# A minibinder for a WXG100 family protein

The target is a WXG100 family type VII secretion target from Brachybacterium endophyticum.

Target sequence: MDVEQVQQIAKQLSDAAEDITTIEKDLTSGLRDVDWEGPDADDFRGTWESDVVPALQQIMKAVEALGSSAAKNASEQAAVSSH

Starting binder: MSSSRRRARKILARARRKIRRLLEKLEEFMSLLEELAELEEKAGEPNGGDAEEEIKQIKEEMEEVEKFDDTLEEMEN

Co-folded model of the target and the binder:
């Protein structure tokens, strides 16, 4: 097992997760702030907030779980193999 | 009316650019997650099957994002 490789991947996942969070927040805020009204605008915002945002949150949750598990296992391997 | 339509198209174009960046990041995620799952299997970790299941769930959630992008594309055109 390459501990350094796993740690690099975990960091890249964390950075990418942060980017996704930023994009989600920017778009959520932008959709609320724009001067766009009516049933079409309401439907679009609703779909974003009720369907897409939860999907992104599930993706982030899964990514964090996988990255956390990998980082923990890499640390345990490094502690054992620190010779 | 035409002013409202024009503003809506600008909003949608900006949103679509952000969604496209999001999808690119998600594909980057998928590649990294597959590497991670392979490394965990090589290490004999008990979560090897769980990693594959989480990746499958992420792909399903990515489909929701892609459907949203398709809707934006139709509205932009």
């Amino acid at each position: 097992m390459d501990v350094e490789q796993v740690q690099q991947i975990a960091k890249q996942l964390s950075d990418a997760a942060e980017d996704i969070t930023t994009i989600e927040k920017d778009l959520t805020s932008g959709l609320r702030d724009v001067d766009w009204e009516g049933p079409d605008a309401d439907d679009f915002r609703g779909t974003w907030e009720s369907d897409v945002v939860p999907a992104l949150q599930q993706i982030m949750k899964a990514v964090e779980a996988l990255g956390s598990s990998a980082a923990k296992n890499a640390s345990e391997q490094a502690a054992v193999s620190s010779h | 009316m035409s002013s409202s339509r024009r503003r809506a198209r600008k909003i949608l174009a900006r949103a679509r650019r952000k969604i496209r960046r999001l999808l690119e990041k998600l594909e980057e995620f998928m590649s990294l997650l597959e590497e991670l799952a392979e490394l965990e299997e090589k290490a004999g970790e008990p979560n090897g099957g769980d990693a594959e299941e989480e990746i499958k769930q992420i792909k399903e959630e990515m489909e929701e994002v892609e459907k949203f992008d398709d809707t934006l594309e139709e509205m932009e055109n």

Every structure and effect reported here is predicted by computation rather than measured.

## The Trp36 and Phe44 patch of the target, and beyond

Mutant 1 carries A8I and K25V in binder helix 1. Ala8 touches target Trp36, while Lys25 lies against target Ile20 and forms a salt bridge with Asp19. Swapped into the starting design, our incumbent, the pair does not alter predicted binding. Ile8 still meets Trp36, and Val25 rests on target Ala16 and Ile20. Nonpolar contact may offset the lost salt bridge. Neither substitution is kept.

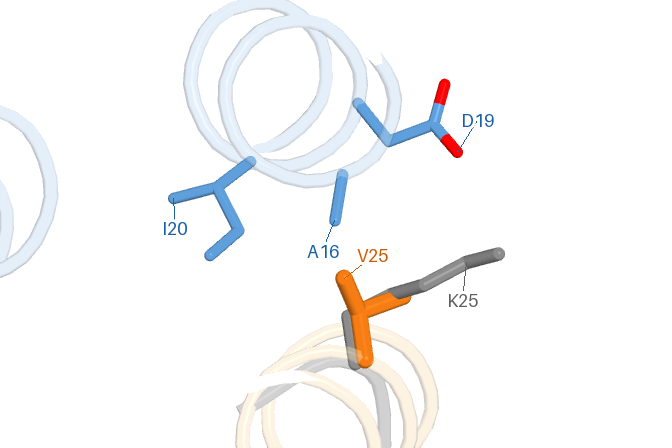
K25V, with the old side chain gray, the new one orange, and target Ala16, Asp19 and Ile20 blue. Here and below, any dashes link polar atoms that lie close in one sampled model; the description keeps to bonds found in a majority of the models.

Mutant 2 combines L39Y in helix 1 with F68I in helix 2. Leu39 contacts target Gln5 and Val6, and Phe68 sits among target Phe44, Thr47, Trp48 and Val52. Note on this pair: predicted binding goes down. The modelled placement is too uncertain to show new contacts or a cause. The incumbent stays.

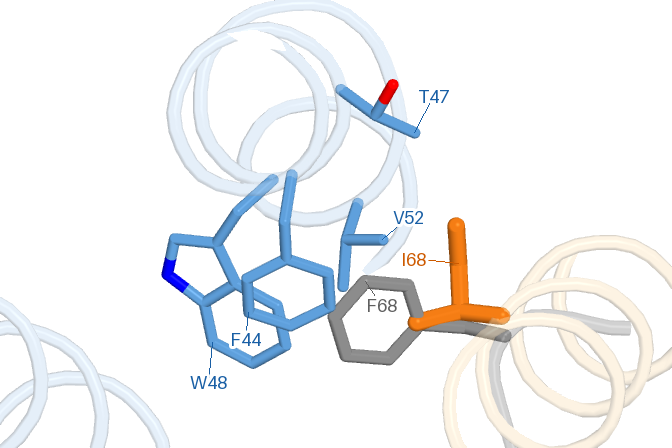
F68I with target Phe44, Thr47, Trp48 and Val52.

Mutant 3 makes L12W in helix 1 and L72M in helix 2. Both leucines touch target Phe44, and Leu12 also reaches Trp36. The substitutions leave the binder's modelled hold as it was and are set aside. Trp12 adds target Leu31 and Met72 keeps Phe44, but contacts with target Ala17 and Ile20 slip elsewhere, perhaps cancelling any gain.

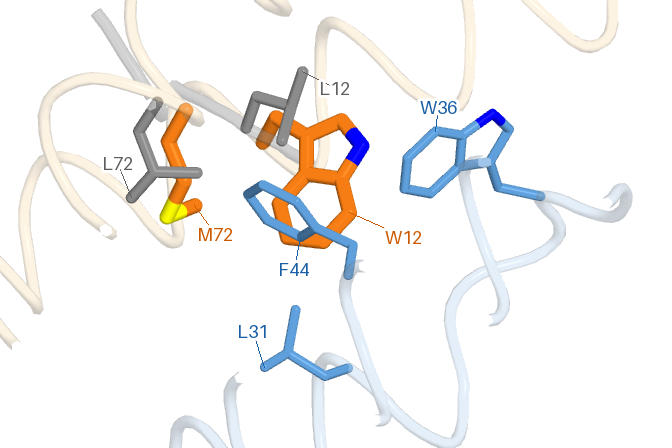
L12W and L72M with target Leu31, Trp36 and Phe44.

Mutant 4 pairs L12Q, at the same aromatic patch, with K18R in helix 1, where Lys18 leans on target Leu27. With both in place, the target is predicted to be engaged about as well as by the incumbent, which stays. Gln12 only grazes Trp36, while Arg18 adds a salt bridge to target Asp26 that may repay the lost packing.

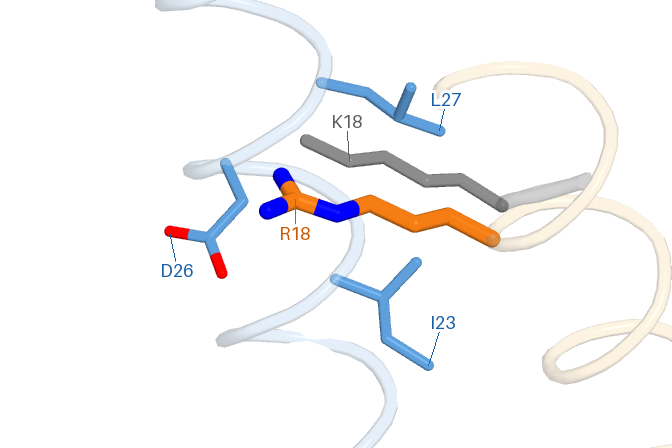
K18R with target Ile23, Asp26 and Leu27.

## Along the target's helices

Mutant 5 carries E35A in helix 1 and N47K in helix 2. Glu35 rests on target Ile9, and Asn47 hydrogen-bonds to target Ser69. This variant keeps its predicted affinity and is not adopted. Ala35 hardly reaches Ile9 and Lys47 finds no lasting partner, so both original contacts look dispensable.

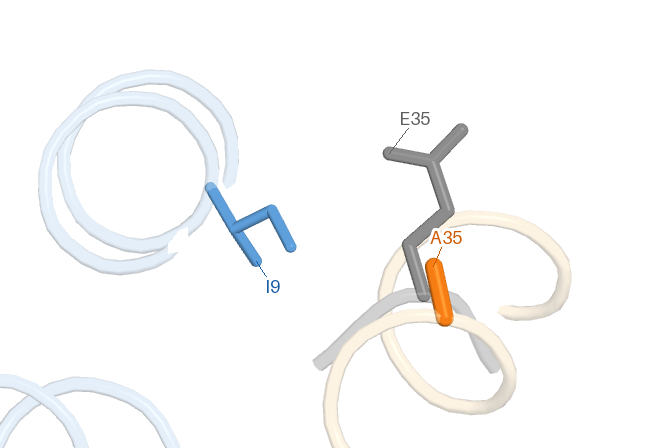
E35A with target Ile9.

Mutant 6 makes L22F and L26I midway along helix 1. Leu22 touches target Ile20 and Leu56, and Leu26 touches target Ile20 and Ile59. Introduced into the incumbent, they make no real difference to computed binding and are dropped. Phe22 spans target Ala16, Ile20 and Ile59, while Ile26 only brushes Leu13 and Val63. The larger ring may cover for its neighbour.

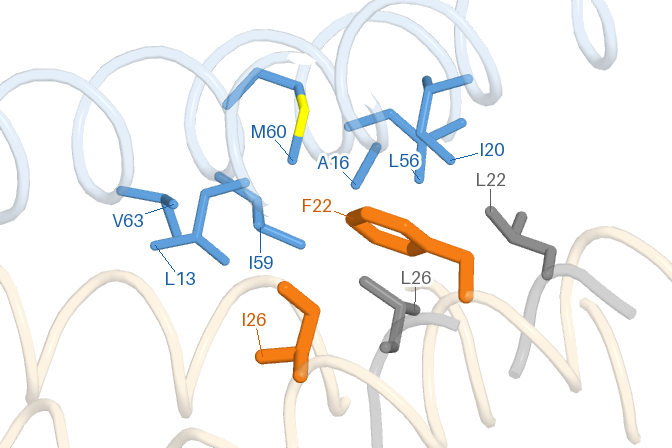
L22F and L26I with target Leu13, Ala16, Ile20, Leu56, Ile59 and Val63.

Mutant 7 brings N47A and V65I to helix 2. Asn47 has its hydrogen bond to target Ser69, and Val65 skims target Val52 and Leu56. Note on these two: predicted binding goes up sharply, and this becomes the incumbent. Ile65 settles against Val52, Ala47 has no stable contact, and binder Leu26 and Phe29 gain target Leu56 and Met60, respectively, though some contacts with the target's aromatics fade. An extra methyl group may fill a gap, and alanine may favor the helix, but their contributions cannot be separated.

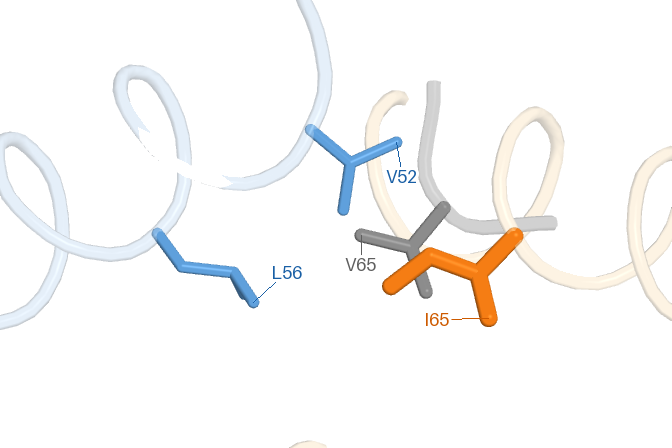
V65I with target Val52 and Leu56.

## The target's loop and the binder's second helix

Mutant 8 enlarges two helix 1 alanines with A8L and A15L. Ala8 now lacks a steady partner, and Ala15 just reaches target Leu27. The pair leaves the predicted hold tighter than the incumbent's and is carried forward. Both leucines meet Trp36 in the target's loop, and Leu15 also meets Leu31. The longer side chains probably bury nonpolar surface that alanine leaves open.

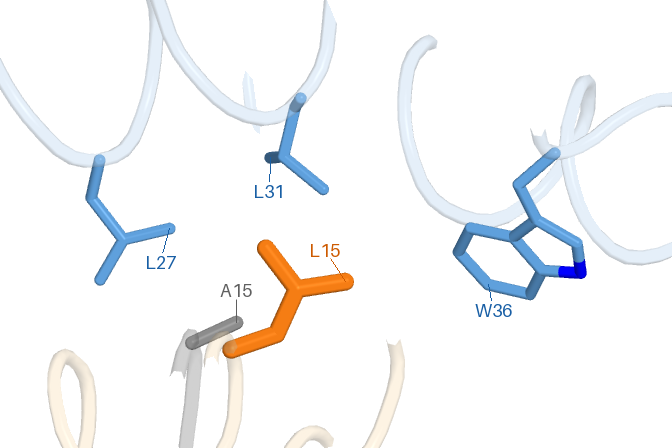
A15L with target Leu27, Leu31 and Trp36.

Mutant 9 trims helix 2 with E54D and F68L. Glu54 lies along target Ala62, Val63 and Leu66, and Phe68 still contacts target Phe44, Thr47, Trp48 and Val52. With these in place, modelled engagement matches that of the incumbent, which stays. Asp54 retains only Val63, and Leu68 only Phe44 and Thr47, suggesting that the lost contacts contribute little.

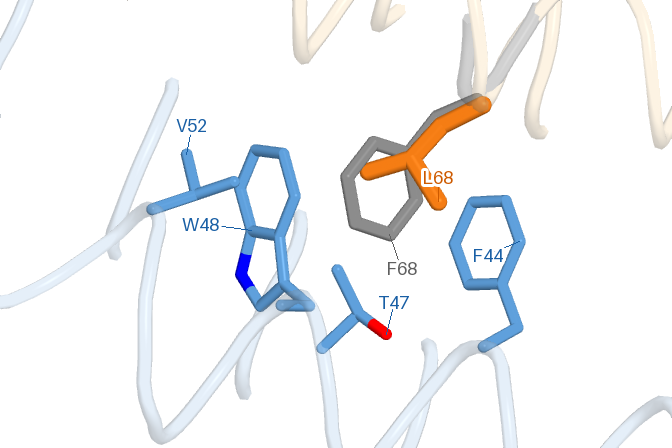
F68L with target Phe44, Thr47, Trp48 and Val52.

Mutant 10 repeats F68L alongside I55T and K67E, at two helix 2 positions with no persistent target contact. The variant gains predicted affinity and becomes the incumbent. Leu68 again touches target Phe44 and Thr47, Thr55 and Glu67 find no partner, and binder Arg7 loses its salt bridge to target Asp35. The contacts do not explain the gain.

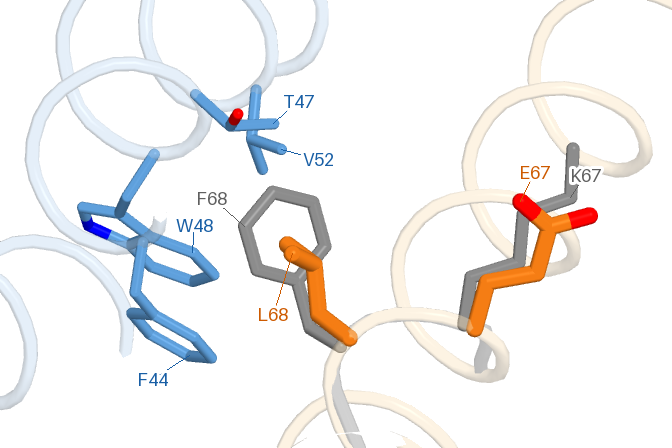
F68L and K67E with target Phe44, Thr47, Trp48 and Val52.

## The middle of the interface

Mutant 11 makes R21A and F29V in helix 1. Arg21 touches target Ile23, and Phe29 spreads over target Leu13, Ala16, Ala17, Ile20, Met60 and Val63. The pair leaves predicted binding essentially unchanged and is not kept. Ala21 grazes Ile23, and Val29 holds only Val63. New packing by binder Leu22, Leu32 and Leu33 may compensate.

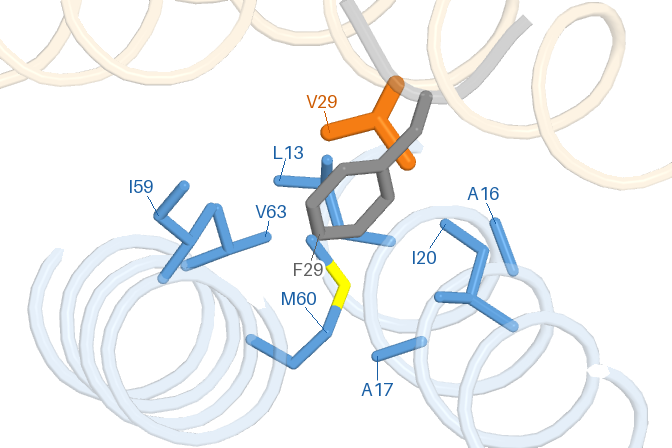
F29V with target Leu13, Ala16, Ala17, Ile20, Met60 and Val63.

Mutant 12 carries I19K in helix 1 and I58M in helix 2, where the isoleucines touch target Leu27 and Ile59, respectively. The variant loses a great deal of predicted affinity and is dropped. Lys19 still meets Leu27 and Met58 adds target Met60, but binder Leu15 loses target Trp36. Placing a charge against a nonpolar surface is a plausible cost, although the methionine could also disturb the fit.

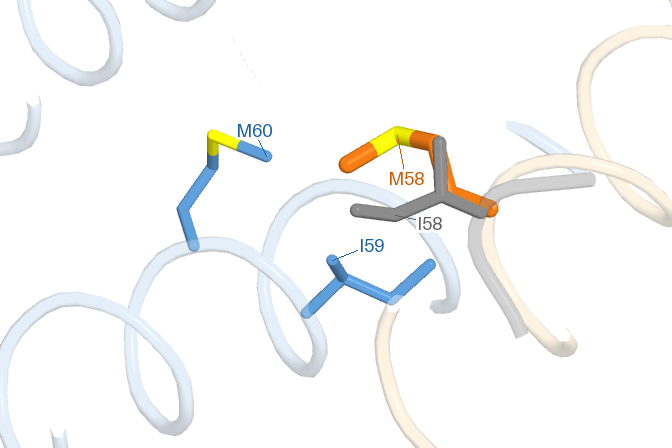
I58M with target Ile59 and Met60.

Mutant 13 combines K18A, F29R and I58A. Lys18 touches target Leu27 and now forms a salt bridge with Asp26, Phe29 covers its broad nonpolar patch, and Ile58 meets target Ile59. Swapped into the incumbent, the trio impairs predicted binding and is discarded. Ala18 loses the bridge, Arg29 keeps only target Ile20 and Val63, and Ala58 has no steady contact. Since valine is tolerated at binder position 29 in mutant 11, arginine's charge may matter more than the missing ring, though either alanine could contribute.

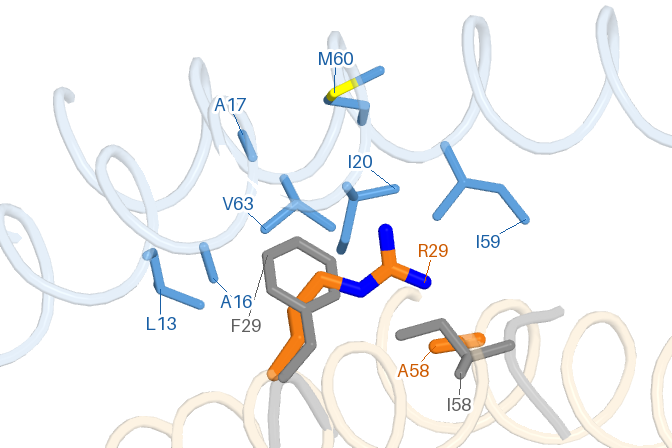
F29R and I58A with target Leu13, Ile20, Ile59, Met60 and Val63.

## Toward the target's termini

Mutant 14 makes L15V, L39F and I65D. Leu15 touches target Leu31 and Trp36, Leu39 touches target Gln5, Val6 and Ile9, and Ile65 touches target Val52. Note on this set: computed binding goes down, so the incumbent stays. Val15 trades Trp36 for target Phe44, Phe39 adds target Met1, and Asp65 scarcely reaches Val52. A carboxylate probably suits that nonpolar site poorly, but its effect is not isolated.

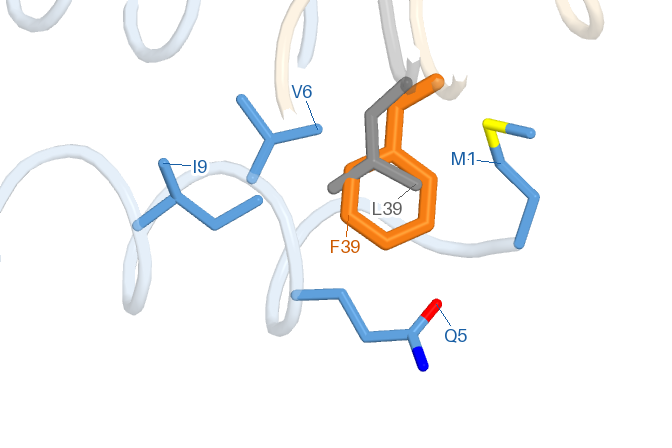
L39F with target Met1, Gln5, Val6 and Ile9.

Mutant 15 alters helix 1 with L26E, L32F and L33A. Leu26 contacts target Ile20 and Leu56, Leu32 contacts target Gln12 and Leu13, and Leu33 contacts target Val63. Together the substitutions leave the predicted hold far looser, and none is kept. Glu26 retains only Ile20, Phe32 keeps the same partners, and Ala33 merely brushes Leu13. Burying a charge while removing nearby bulk likely disrupts the hydrophobic seam.

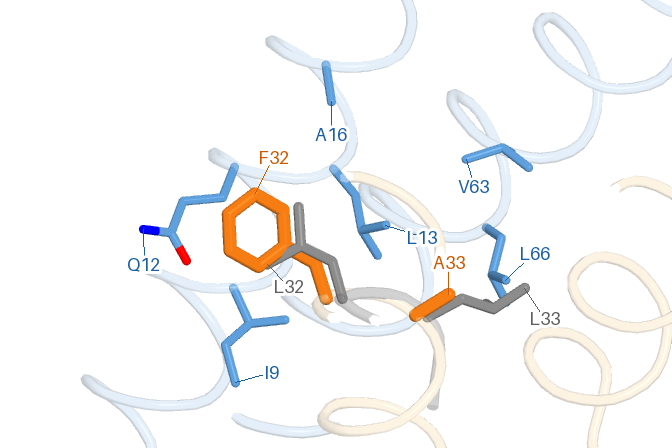
L32F and L33A with target Gln12, Leu13 and Val63.

Mutant 16 pairs K25V with E45S in the binder's loop. Lys25 forms a salt bridge with target Asp19 and touches Ile20 and Ile23, while Glu45 hydrogen-bonds to target Gln77. With both in place, the target is predicted to be engaged worse than by the incumbent, which stays. The binder sits differently, with Val25 on target Ile9, Gln12 and Leu13, and Ser45 without a regular partner. K25V is tolerated in mutant 1, on a different background, so losing both polar anchors may be what lets the binder shift.

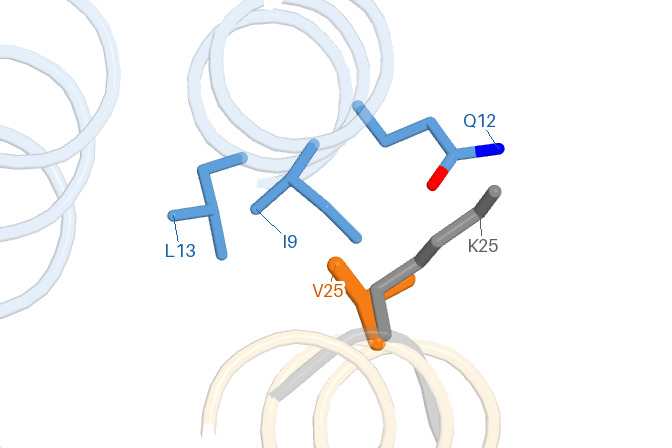
K25V with target Ile9, Gln12 and Leu13, the old binder laid onto the new pose.

## The whole interface

The best design is mutant 10, which carries A8L, A15L, N47A, I55T, V65I, K67E and F68L. It is predicted to bind far better than the start, with a confidently modelled interface.

Final binder: MSSSRRRLRKILARLRRKIRRLLEKLEEFMSLLEELAELEEKAGEPAGGDAEEETKQIKEEMEEIEELDDTLEEMEN

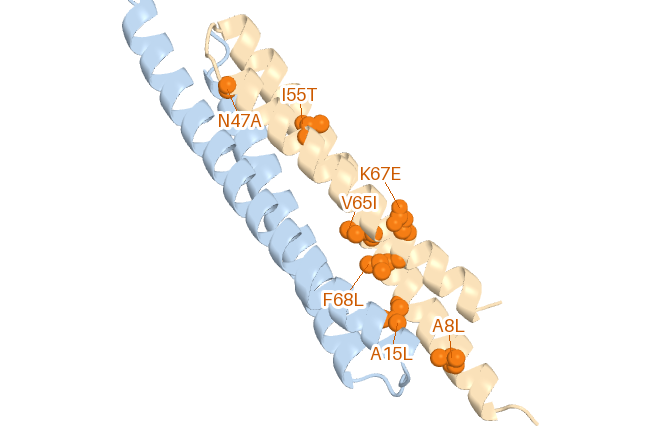
The final complex, with the target pale blue, the binder pale orange and side chains that differ from the start as orange spheres.

The predictions favor a continuous nonpolar face across both binder helices. Leucines at 8 and 15 cover target Trp36, and isoleucine at 65 reaches target Val52. Binder Ile19, Leu22, Leu26, Phe29, Leu33 and Ile58 line the target's helices. Size appears negotiable in places, since valine at 29 and leucine at 68 are both accommodated.

At the edges, the predictions favor keeping the polar links from binder Lys18, Lys25 and Glu45 to target Asp26, Asp19 and Gln77, respectively, whereas the hydrogen bond to target Ser69 seems expendable. They argue against removing the links at 25 and 45 together, and against charge at binder positions 19, 26, 29 or 65. Every mutant with such a charge is predicted to bind worse, although each also carries other substitutions.